The target was the molybdopterin synthase sulfur carrier subunit of an Acidiferrobacteraceae bacterium: MDLKIKLVGRLKEYWNDGSSVEVTEGATVLDVLKQLNIPDEEAGMVAINDESVPRKERGIVKVVPGDSMTILPMVHGG

The starting binder was an antibody Fv: VH: EVQLVESGGGLVQPGGSLRLSCAASGFTGKYSMFHWVRQAPGKGLEWVASILTYDGETYYADSVKGRFTISADTSKNTAYLQMNSLRAEDTAVYYCAREELETEIWYWGQGTLVTVSS VL: DIQMTQSPSSLSASVGDRVTITCRASQSIMSDLAWYQQKPGKAPKLLIYSGTSLLSGVPSRFSGSRSGTDFTLTISSLQPEDFATYYCQQYYRAPYTFGQGTKVEIK

A model of the two together, with the target as the first chain:
């Protein structure tokens, strides 16, 4: 299935192959981050269809066909 | 056209308080931060505090932590800096900046002067 | 904390000169570096973001480059309006830090 991806700022240095990625059905947010080669700690915020996914739920929340995912970089030194 | 207007600067004695405001207009981005950056007379730029408007997370420079509080009212597109226990070394022009996270672009106001002197 | 070491601290140049200012980060900031111009009594003006990206409306004589943690601002042919102080800034992680500035003066 195709997932629309918007990587913000420096995150494009991890993956820059277009505006969508093909993912396995049933993939979680964390699975998508792994496929994009983005460390979980480098993703400051992940939103699906403009709705934030809490960090503790990234291993549980699944993407579905037609979803749009925006990933913002971590902004603090911790 | 985007605009940031700071207000609230002035003369205050050591130990006093001031509240700065930064009114934003014309911004359309979904994800942004407000920043306060200060510049002491004849000196360089020093970051002070930031707030992520999406979730309200706040960040402070060590030099102001515990004394300054950044906040935002998203319904008014306005950020605030509450400055308590002011010291002479806090004397500076205080700039408001707004970072549009999706474009990485920082927009700046014209600054407001804070003078801490006995 | 990430230190930004900017050099030179000042320089004198003539209209038409090529000017180069450097900034080194104490650790990786990836590409999260901006260059600002500041004139007396004015706010900083963004010139370059993401290390090399020229902001729309900024003259093409300004350019940015990156080699690892070393970043360079170049003005290819200095104009009278370019006499100012220039700052680099990392925006990779808070605390966000600026270089100490480079004052570009007329010779």
């Amino acid at each position: 299935m195709d997932l629309k991806i918007k990587l913000v700022g420096r995150l494009k240095e991890y993956w820059n192959d277009g505006s969508s990625v093909e993912v396995t059905e049933g993939a979680t947010v964390l699975d998508v981050l792994k496929q994009l080669n983005i460390p979980d700690e480098e993703a400051g915020m992940v939103a699906i269809n403009d709705e934030s996914v809490p960090r503790k739920e990234r291993g549980i929340v699944k993407v579905v066909p037609g979803d749009s995912m925006t990933i913002l970089p971590m902004v603090h030194g911790g | 056209e985007v605009q940031l207007v700071e207000s609230g600067g002035g003369l205050v004695q050591p130990g006093g308080s001031l509240r700065l405001s930064c009114a934003a207009s014309g911004f359309t981005g979904k994800y942004s931060m407000f920043h306060w950056v200060r510049q002491a007379p004849g000196k360089g730029l020093e970051w002070v505090a930031s707030i992520l408007t999406y979730d309200g997370e706040t960040y402070y420079a060590d030099s102001v932590k515990g004394r300054f509080t950044i906040s935002a009212d998203t319904s008014k597109n306005t950020a605030y800096l509450q400055m308590n226990s002011l010291r002479a070394e806090d004397t500076a022009v205080y700039y408001c900046a707004r970072e549009e996270l999706e474009t990485e672009i920082w927009y700046w106001g014209q600054g407001t002067l804070v003078t801490v002197s006995s | 904390d990430i230190q930004m070491t900017q050099s030179p601290s000042s320089l004198s140049a003539s209209v038409g000169d090529r000017v180069t200012i450097t900034c080194r980060a104490s650790q990786s900031i990836m590409s999260d570096l901006a260059w600002y111009q500041q004139k007396p009594g004015k706010a900083p003006k963004l010139l370059i973001y993401s290390g090399t990206s020229l902001l729309s409306g900024v003259p093409s004589r300004f350019s940015g480059s990156r080699s690892g943690t070393d970043f360079t601002l170049t003005i290819s042919s200095l104009q009278p309006e370019d006499f100012a102080t220039y700052y680099c800034q990392q925006y990779y992680r808070a605390p966000y830090t600026f270089g100490q500035g480079t004052k570009v003066e007329i010779k």

Residues are numbered sequentially along each chain; binder residues are marked heavy or light, and all others belong to the target. The heavy chain met strand residues Lys6, Met45 and Leu72 and loop residue Asp50, while the light chain met helical Arg10, Glu13, Tyr14 and Glu42. Both reached the C-terminal tail, which included Met74, Val75, His76 and Gly77. All structures and effects on binding were computed, and none was tested experimentally. Each trial was compared with the baseline, the best design up to that point.

The first trial made heavy L101I in CDR-H3, where the leucine grazed Val8 and Leu72. The mutation was predicted to be binding-neutral and was not kept. Isoleucine grazed the same pair, suggesting that side-chain branching mattered little at so loose a contact.

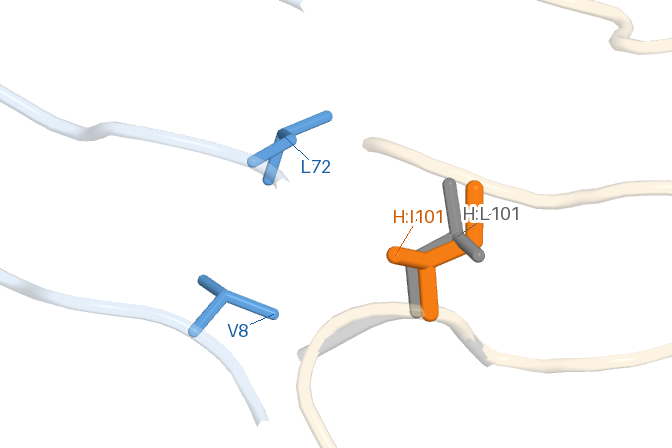
Heavy L101I is shown beside Val8 and Leu72, with the old side chain gray, the new one orange and target residues blue. Here and below, any dashes link polar atoms that lie close in one sampled model; the text counts only contacts that most of the models share.

The second trial combined heavy Y31G, heavy Y54S and light Y92L. Heavy Tyr31 had rested on Met45 and Leu72, heavy Tyr54 on Met45, and light Tyr92 on Arg10, to which its backbone hydrogen-bonded. Afterwards, the binder was predicted to hold the target far more loosely than the baseline did. The pose shifted, the two small residues largely left the surface, and the leucine touched Arg10 without the hydrogen bond. Lost aromatic packing was the likely cause, although the three effects could not be separated.

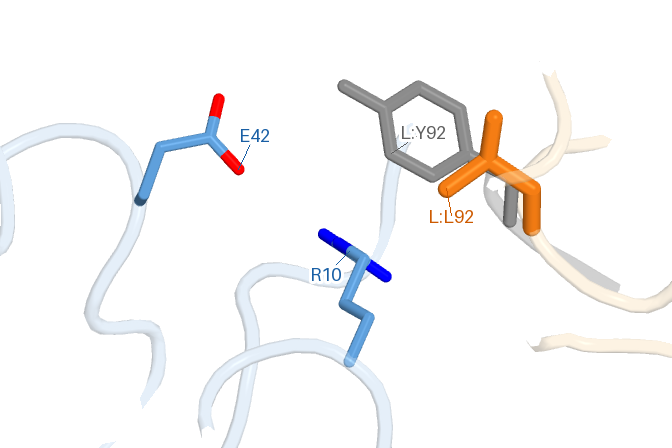
Light Y92L is shown with Arg10 and Glu42.

The third trial made light A94S in CDR-L3, where the alanine formed backbone-to-backbone hydrogen bonds with Val75 and Gly77. Predicted affinity improved, and the mutation entered the baseline. Serine kept those bonds and added one to the Gly77 backbone, so its small hydroxyl probably helped secure the tail without crowding it.

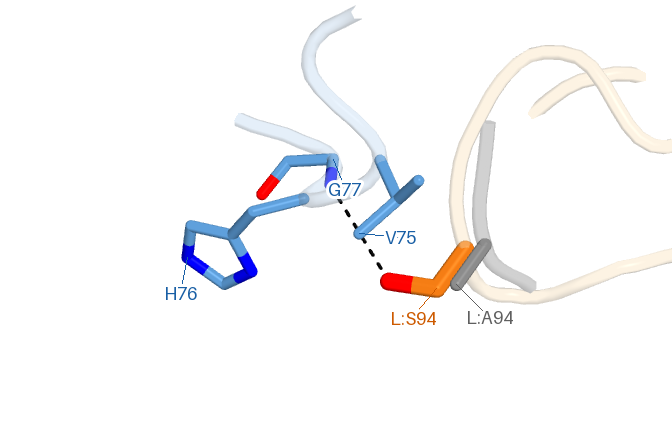
Light A94S is shown with Val75, His76 and Gly77.

The fourth trial, light M30F, replaced a CDR-L1 methionine lying against Arg10, Glu13 and Tyr14. With it, the binder was expected to bind much as before, and methionine was retained. Phenylalanine covered the same residues, so this patch apparently accepted either hydrophobic side chain.

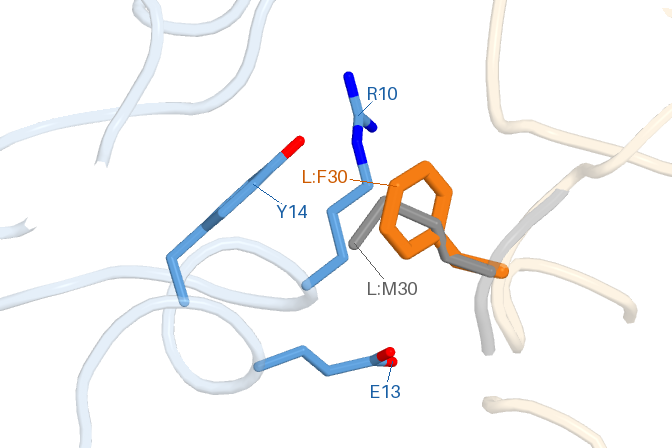
Light M30F is shown with Arg10, Glu13 and Tyr14.

The fifth trial joined heavy K30E, heavy E102G and heavy E104S. Heavy Lys30 had formed a salt bridge with Asp50 and heavy Glu102 another with Lys6, while heavy Glu104 lay against Gly9. Introducing the set lowered the computed affinity. Both bridges disappeared, as did the hydrogen bonds from light Tyr92 to Arg10 and from the light Ser94 side chain to Gly77. Lost charge pairing plausibly contributed, but no mutation was isolated.

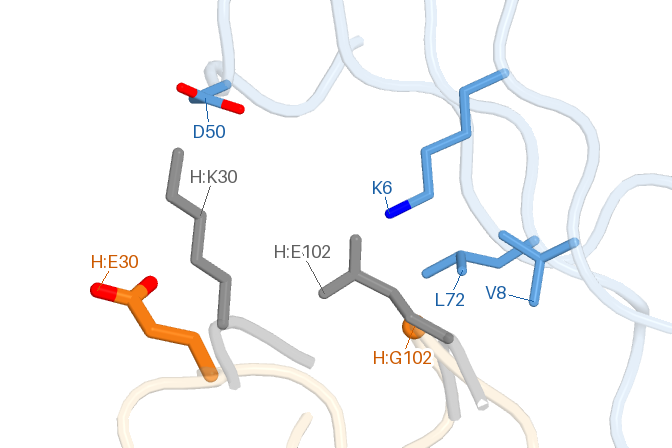
Heavy E102G and heavy K30E are shown with Lys6, Val8, Asp50 and Leu72.

The sixth trial made heavy D55S at a CDR-H2 position without stable target contact. Against the baseline, modelled binding was stronger, and the mutation was carried forward. Serine made no stable contact either. Elsewhere, light Ser94 gained a hydrogen bond to His76 and light Tyr96 one to the Val75 backbone, while light Ser31 lost its backbone bond to Glu13. The benefit was presumably indirect.

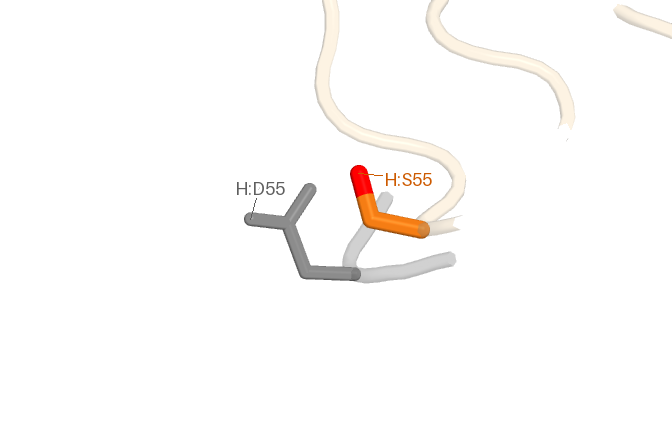
Heavy D55S is shown with no target residue near enough to draw.

The seventh trial combined heavy L101W, light Y91F and light S94P. Heavy Leu101 had brushed Val8 and Gly9, light Tyr91 had brushed Arg10, and light Ser94 had hydrogen-bonded to Val75, His76 and Gly77. The combination was a large predicted loss for binding. The variant could not be placed reliably on the target. Proline lacks both the hydroxyl and the backbone NH of serine and may have disrupted pairing with the tail, though the other mutations could also have been responsible.

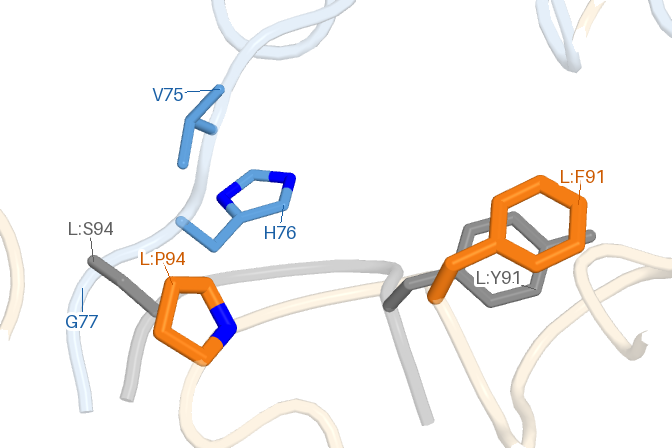
Light S94P and light Y91F are shown with Val75, His76 and Gly77.

The eighth trial brought together heavy K30E, heavy M33Q and light L33V. Heavy Lys30 had paired with Asp50, heavy Met33 had rested on Val75, and light Leu33 had no lasting contact. The modelled binder then held the target more tightly, and all three mutations joined the baseline. The contacts did not explain this: the glutamate sat near like-charged Asp50, the glutamine only skimmed Val75, the valine stayed off the target, and light Ser31 lost its hydrogen bond to Glu13. The Asp50 bridge seemed dispensable, at least in this combination.

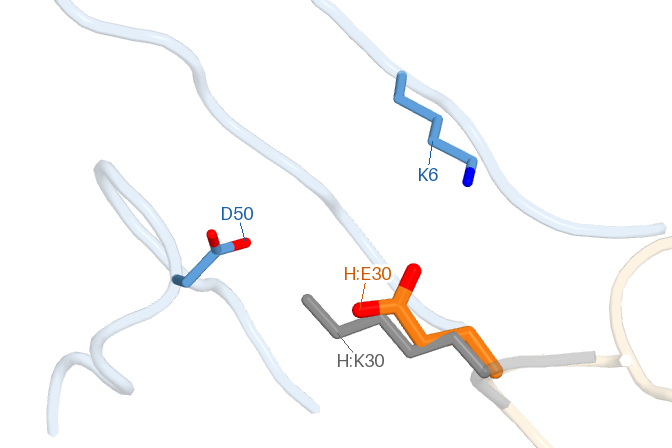
Heavy K30E is shown with Lys6 and Asp50.

The ninth trial made heavy Y31G alone, at a CDR-H1 tyrosine now lying on Thr70 and Leu72. Predicted affinity was severely compromised. No dependable pose emerged, which suggested that the ring was needed to cover the strand surface, or that glycine made the loop too flexible.

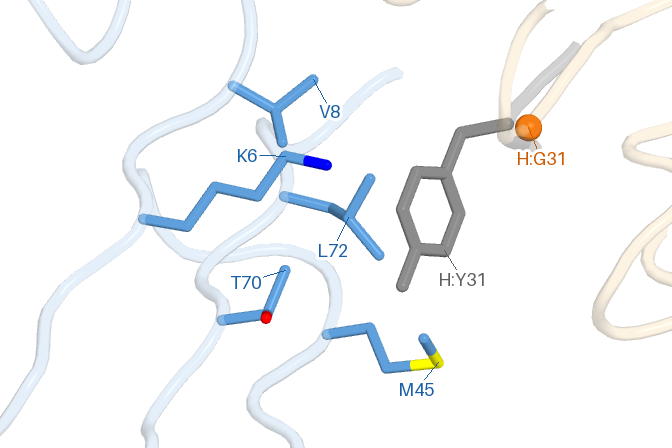
Heavy Y31G, laid onto the earlier design's pose, is shown with Lys6, Val8, Met45, Thr70 and Leu72.

The tenth trial made light R93E. The arginine, although close to like-charged Arg10, had formed a salt bridge with Glu42, hydrogen-bonded to the backbones of Glu41 and Met74, and lain along the tail from Met74 to Gly77. With the mutation, the binder was expected to bind far less avidly. The pose shifted, and glutamate retained only contact with His76. A shorter, acidic side chain could presumably neither pair with Glu42 nor donate those hydrogen bonds.

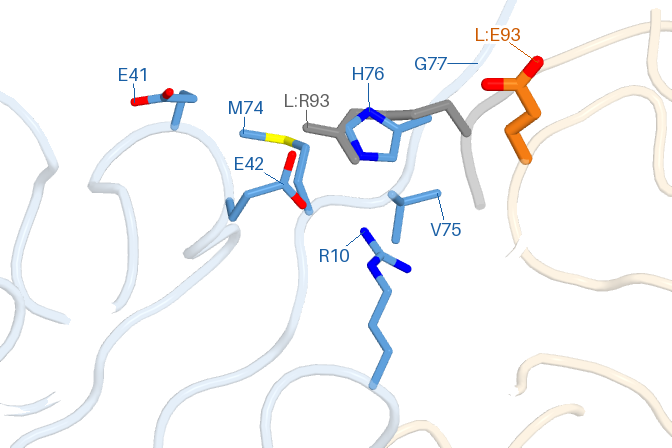
Light R93E is shown with Arg10, Glu41, Glu42 and Met74 to Gly77.

The eleventh trial combined light R93N, light S94R and light Y96Q. All three original residues had hydrogen-bonded to the tail, and light Arg93 had also engaged Glu41 and Glu42. Introducing the mutations sharply lowered the predicted affinity. No trustworthy pose was obtained, perhaps because the CDR-L3 network around the tail had been disturbed at several points at once.

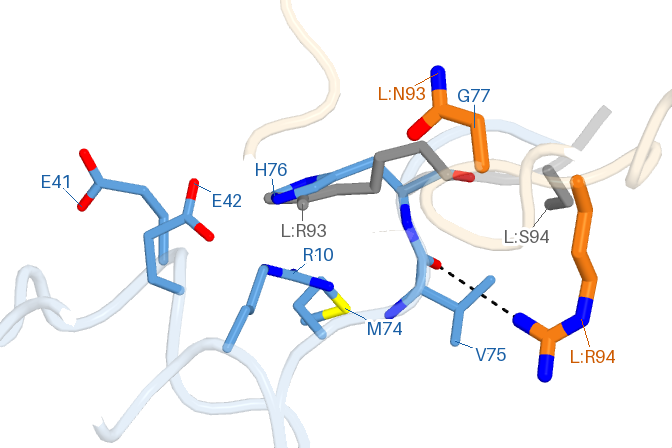
Light R93N and light S94R are shown with Arg10, Glu41, Glu42 and Met74 to Gly77.

The twelfth trial, heavy E102Q, changed the salt-bridge partner of Lys6. Relative to the baseline, computed binding was far weaker. Glutamine only skimmed Lys6, Val8, Thr70 and Leu72, the pose moved, and heavy Tyr54 came off Met45. Because glutamine is close to glutamate in size, the negative charge was probably what mattered.

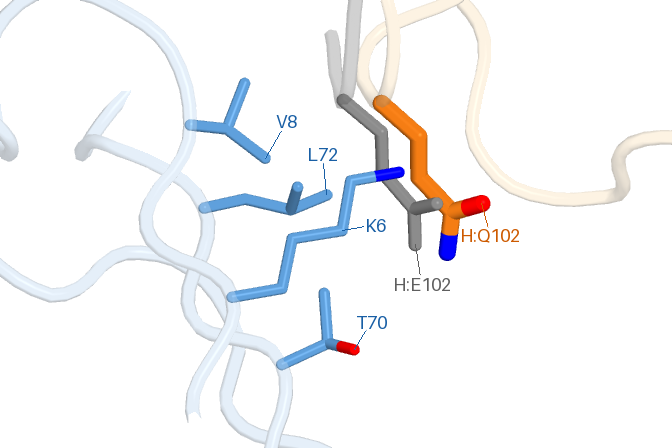
Heavy E102Q is shown with Lys6, Val8, Thr70 and Leu72, the old binder laid onto the new pose.

The thirteenth trial made heavy Y59F in CDR-H2, where the tyrosine lay against His76. The mutation was a large loss for predicted binding. Phenylalanine settled on Val75 and Gly77 instead, and light Ser94 lost its bond to His76, while light Ser31 and light Arg66 regained contacts with Glu13. The hydroxyl may have helped position the ring, although it had shown no hydrogen bond to the target.

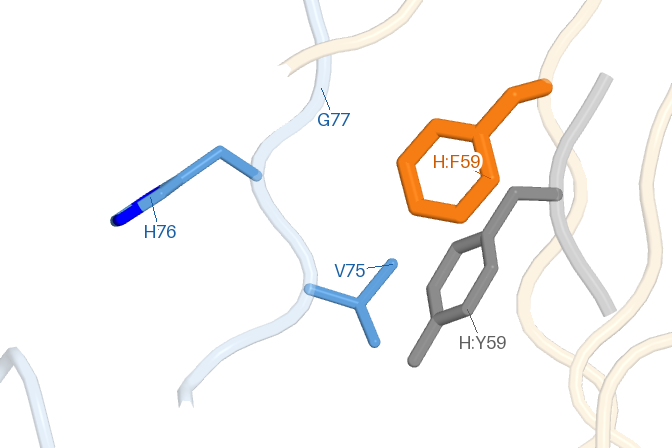
Heavy Y59F is shown with Val75, His76 and Gly77.

The fourteenth trial, heavy Y59R, replaced the same neighbour of His76. Afterwards, the binder's predicted hold was much looser than the baseline's. Arginine bonded to the Val75 backbone and touched Gly77, and light Tyr92 lost its backbone bond to Arg10. Both replacements had given up packing against His76, which pointed to that contact as the tyrosine's contribution.

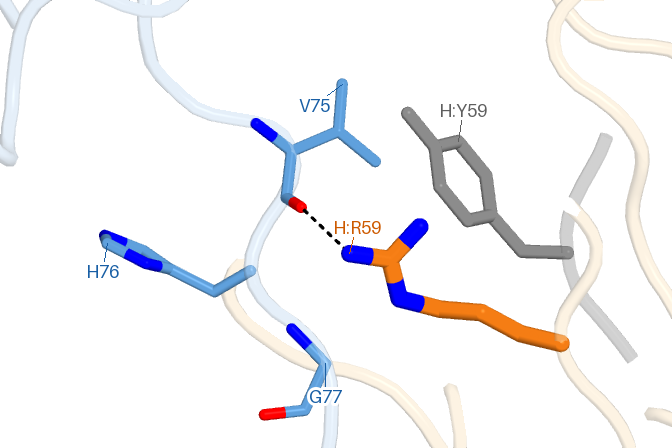
Heavy Y59R is shown with Val75, His76 and Gly77.

The fifteenth trial made light R93Y, at the arginine linking Glu41 and Glu42 to the tail. Modelled affinity was greatly compromised. Tyrosine lay on His76 and Gly77 without the salt bridge or the arginine's hydrogen bonds, and heavy Tyr59 left His76. Aromatic bulk, like the acid before it, apparently could not replace a long, positively charged donor.

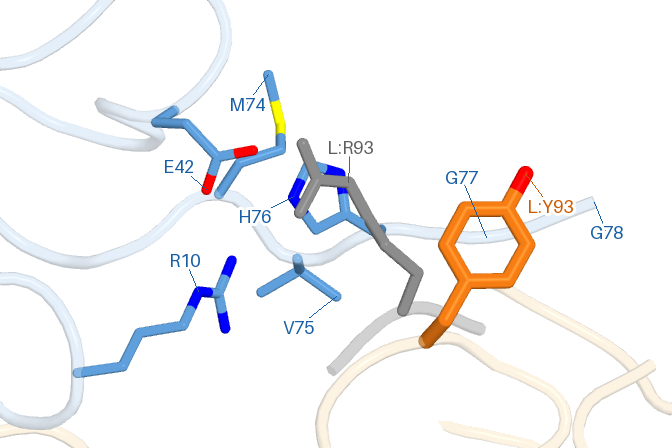
Light R93Y is shown with Arg10, Glu42 and Met74 to Gly78.

The sixteenth trial made light Y96F, at the tyrosine that hydrogen-bonded to the Val75 backbone. With it, the binder was expected to bind less avidly. Phenylalanine rested on Val75 and His76 without that bond, and light Ser94 lost its backbone pairing with Gly77. New contacts with His76, including a hydrogen bond from heavy Gln33, seemingly did not make up for the hydroxyl.

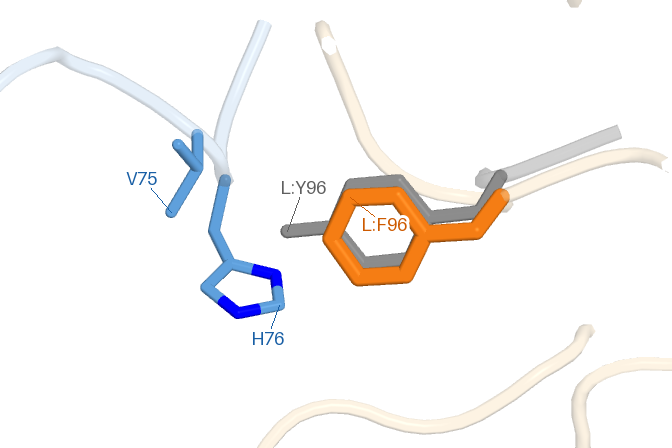
Light Y96F is shown with Val75 and His76.

The best design was therefore the baseline set in the eighth trial, carrying heavy K30E, M33Q and D55S with light L33V and A94S. It was predicted to bind far better than the starting Fv.

Its sequence was: VH: EVQLVESGGGLVQPGGSLRLSCAASGFTGEYSQFHWVRQAPGKGLEWVASILTYSGETYYADSVKGRFTISADTSKNTAYLQMNSLRAEDTAVYYCAREELETEIWYWGQGTLVTVSS VL: DIQMTQSPSSLSASVGDRVTITCRASQSIMSDVAWYQQKPGKAPKLLIYSGTSLLSGVPSRFSGSRSGTDFTLTISSLQPEDFATYYCQQYYRSPYTFGQGTKVEIK

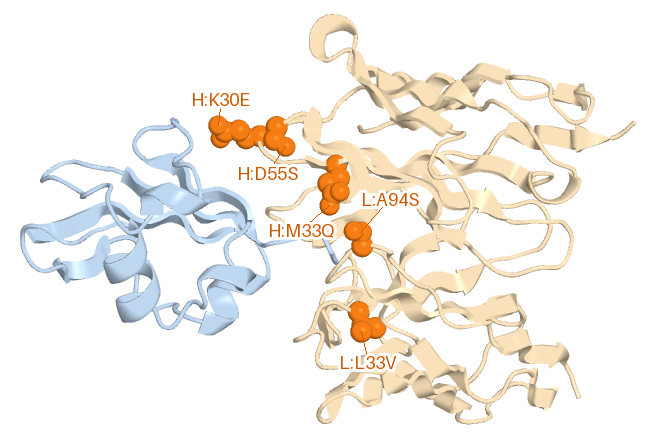
The final complex is shown with the target pale blue, the binder pale orange and the side chains that differ from the start as orange spheres.

Overall, the predictions favored a binder that held the target's tail through hydrogen bonds from CDR-L3. This called for arginine at light 93, also paired with Glu42, a small hydroxyl at light 94, and tyrosine at light 96, supported by heavy Tyr59 against His76. On the strands, they favored an acid at heavy 102 opposite Lys6 and tyrosine at heavy 31 over Thr70 and Leu72. Heavy Tyr54 and light Tyr92 supplied further packing but were never mutated alone. Serine was preferred to aspartate at heavy 55, whereas heavy Glu30, heavy Gln33 and light Val33 were supported only as a group. Heavy 101 and light 30 each tolerated a hydrophobic exchange. The changes to avoid, on these predictions, were replacing light Arg93, neutralizing heavy Glu102, reducing heavy Tyr31 to glycine, and removing the hydroxyl from heavy Tyr59 or light Tyr96.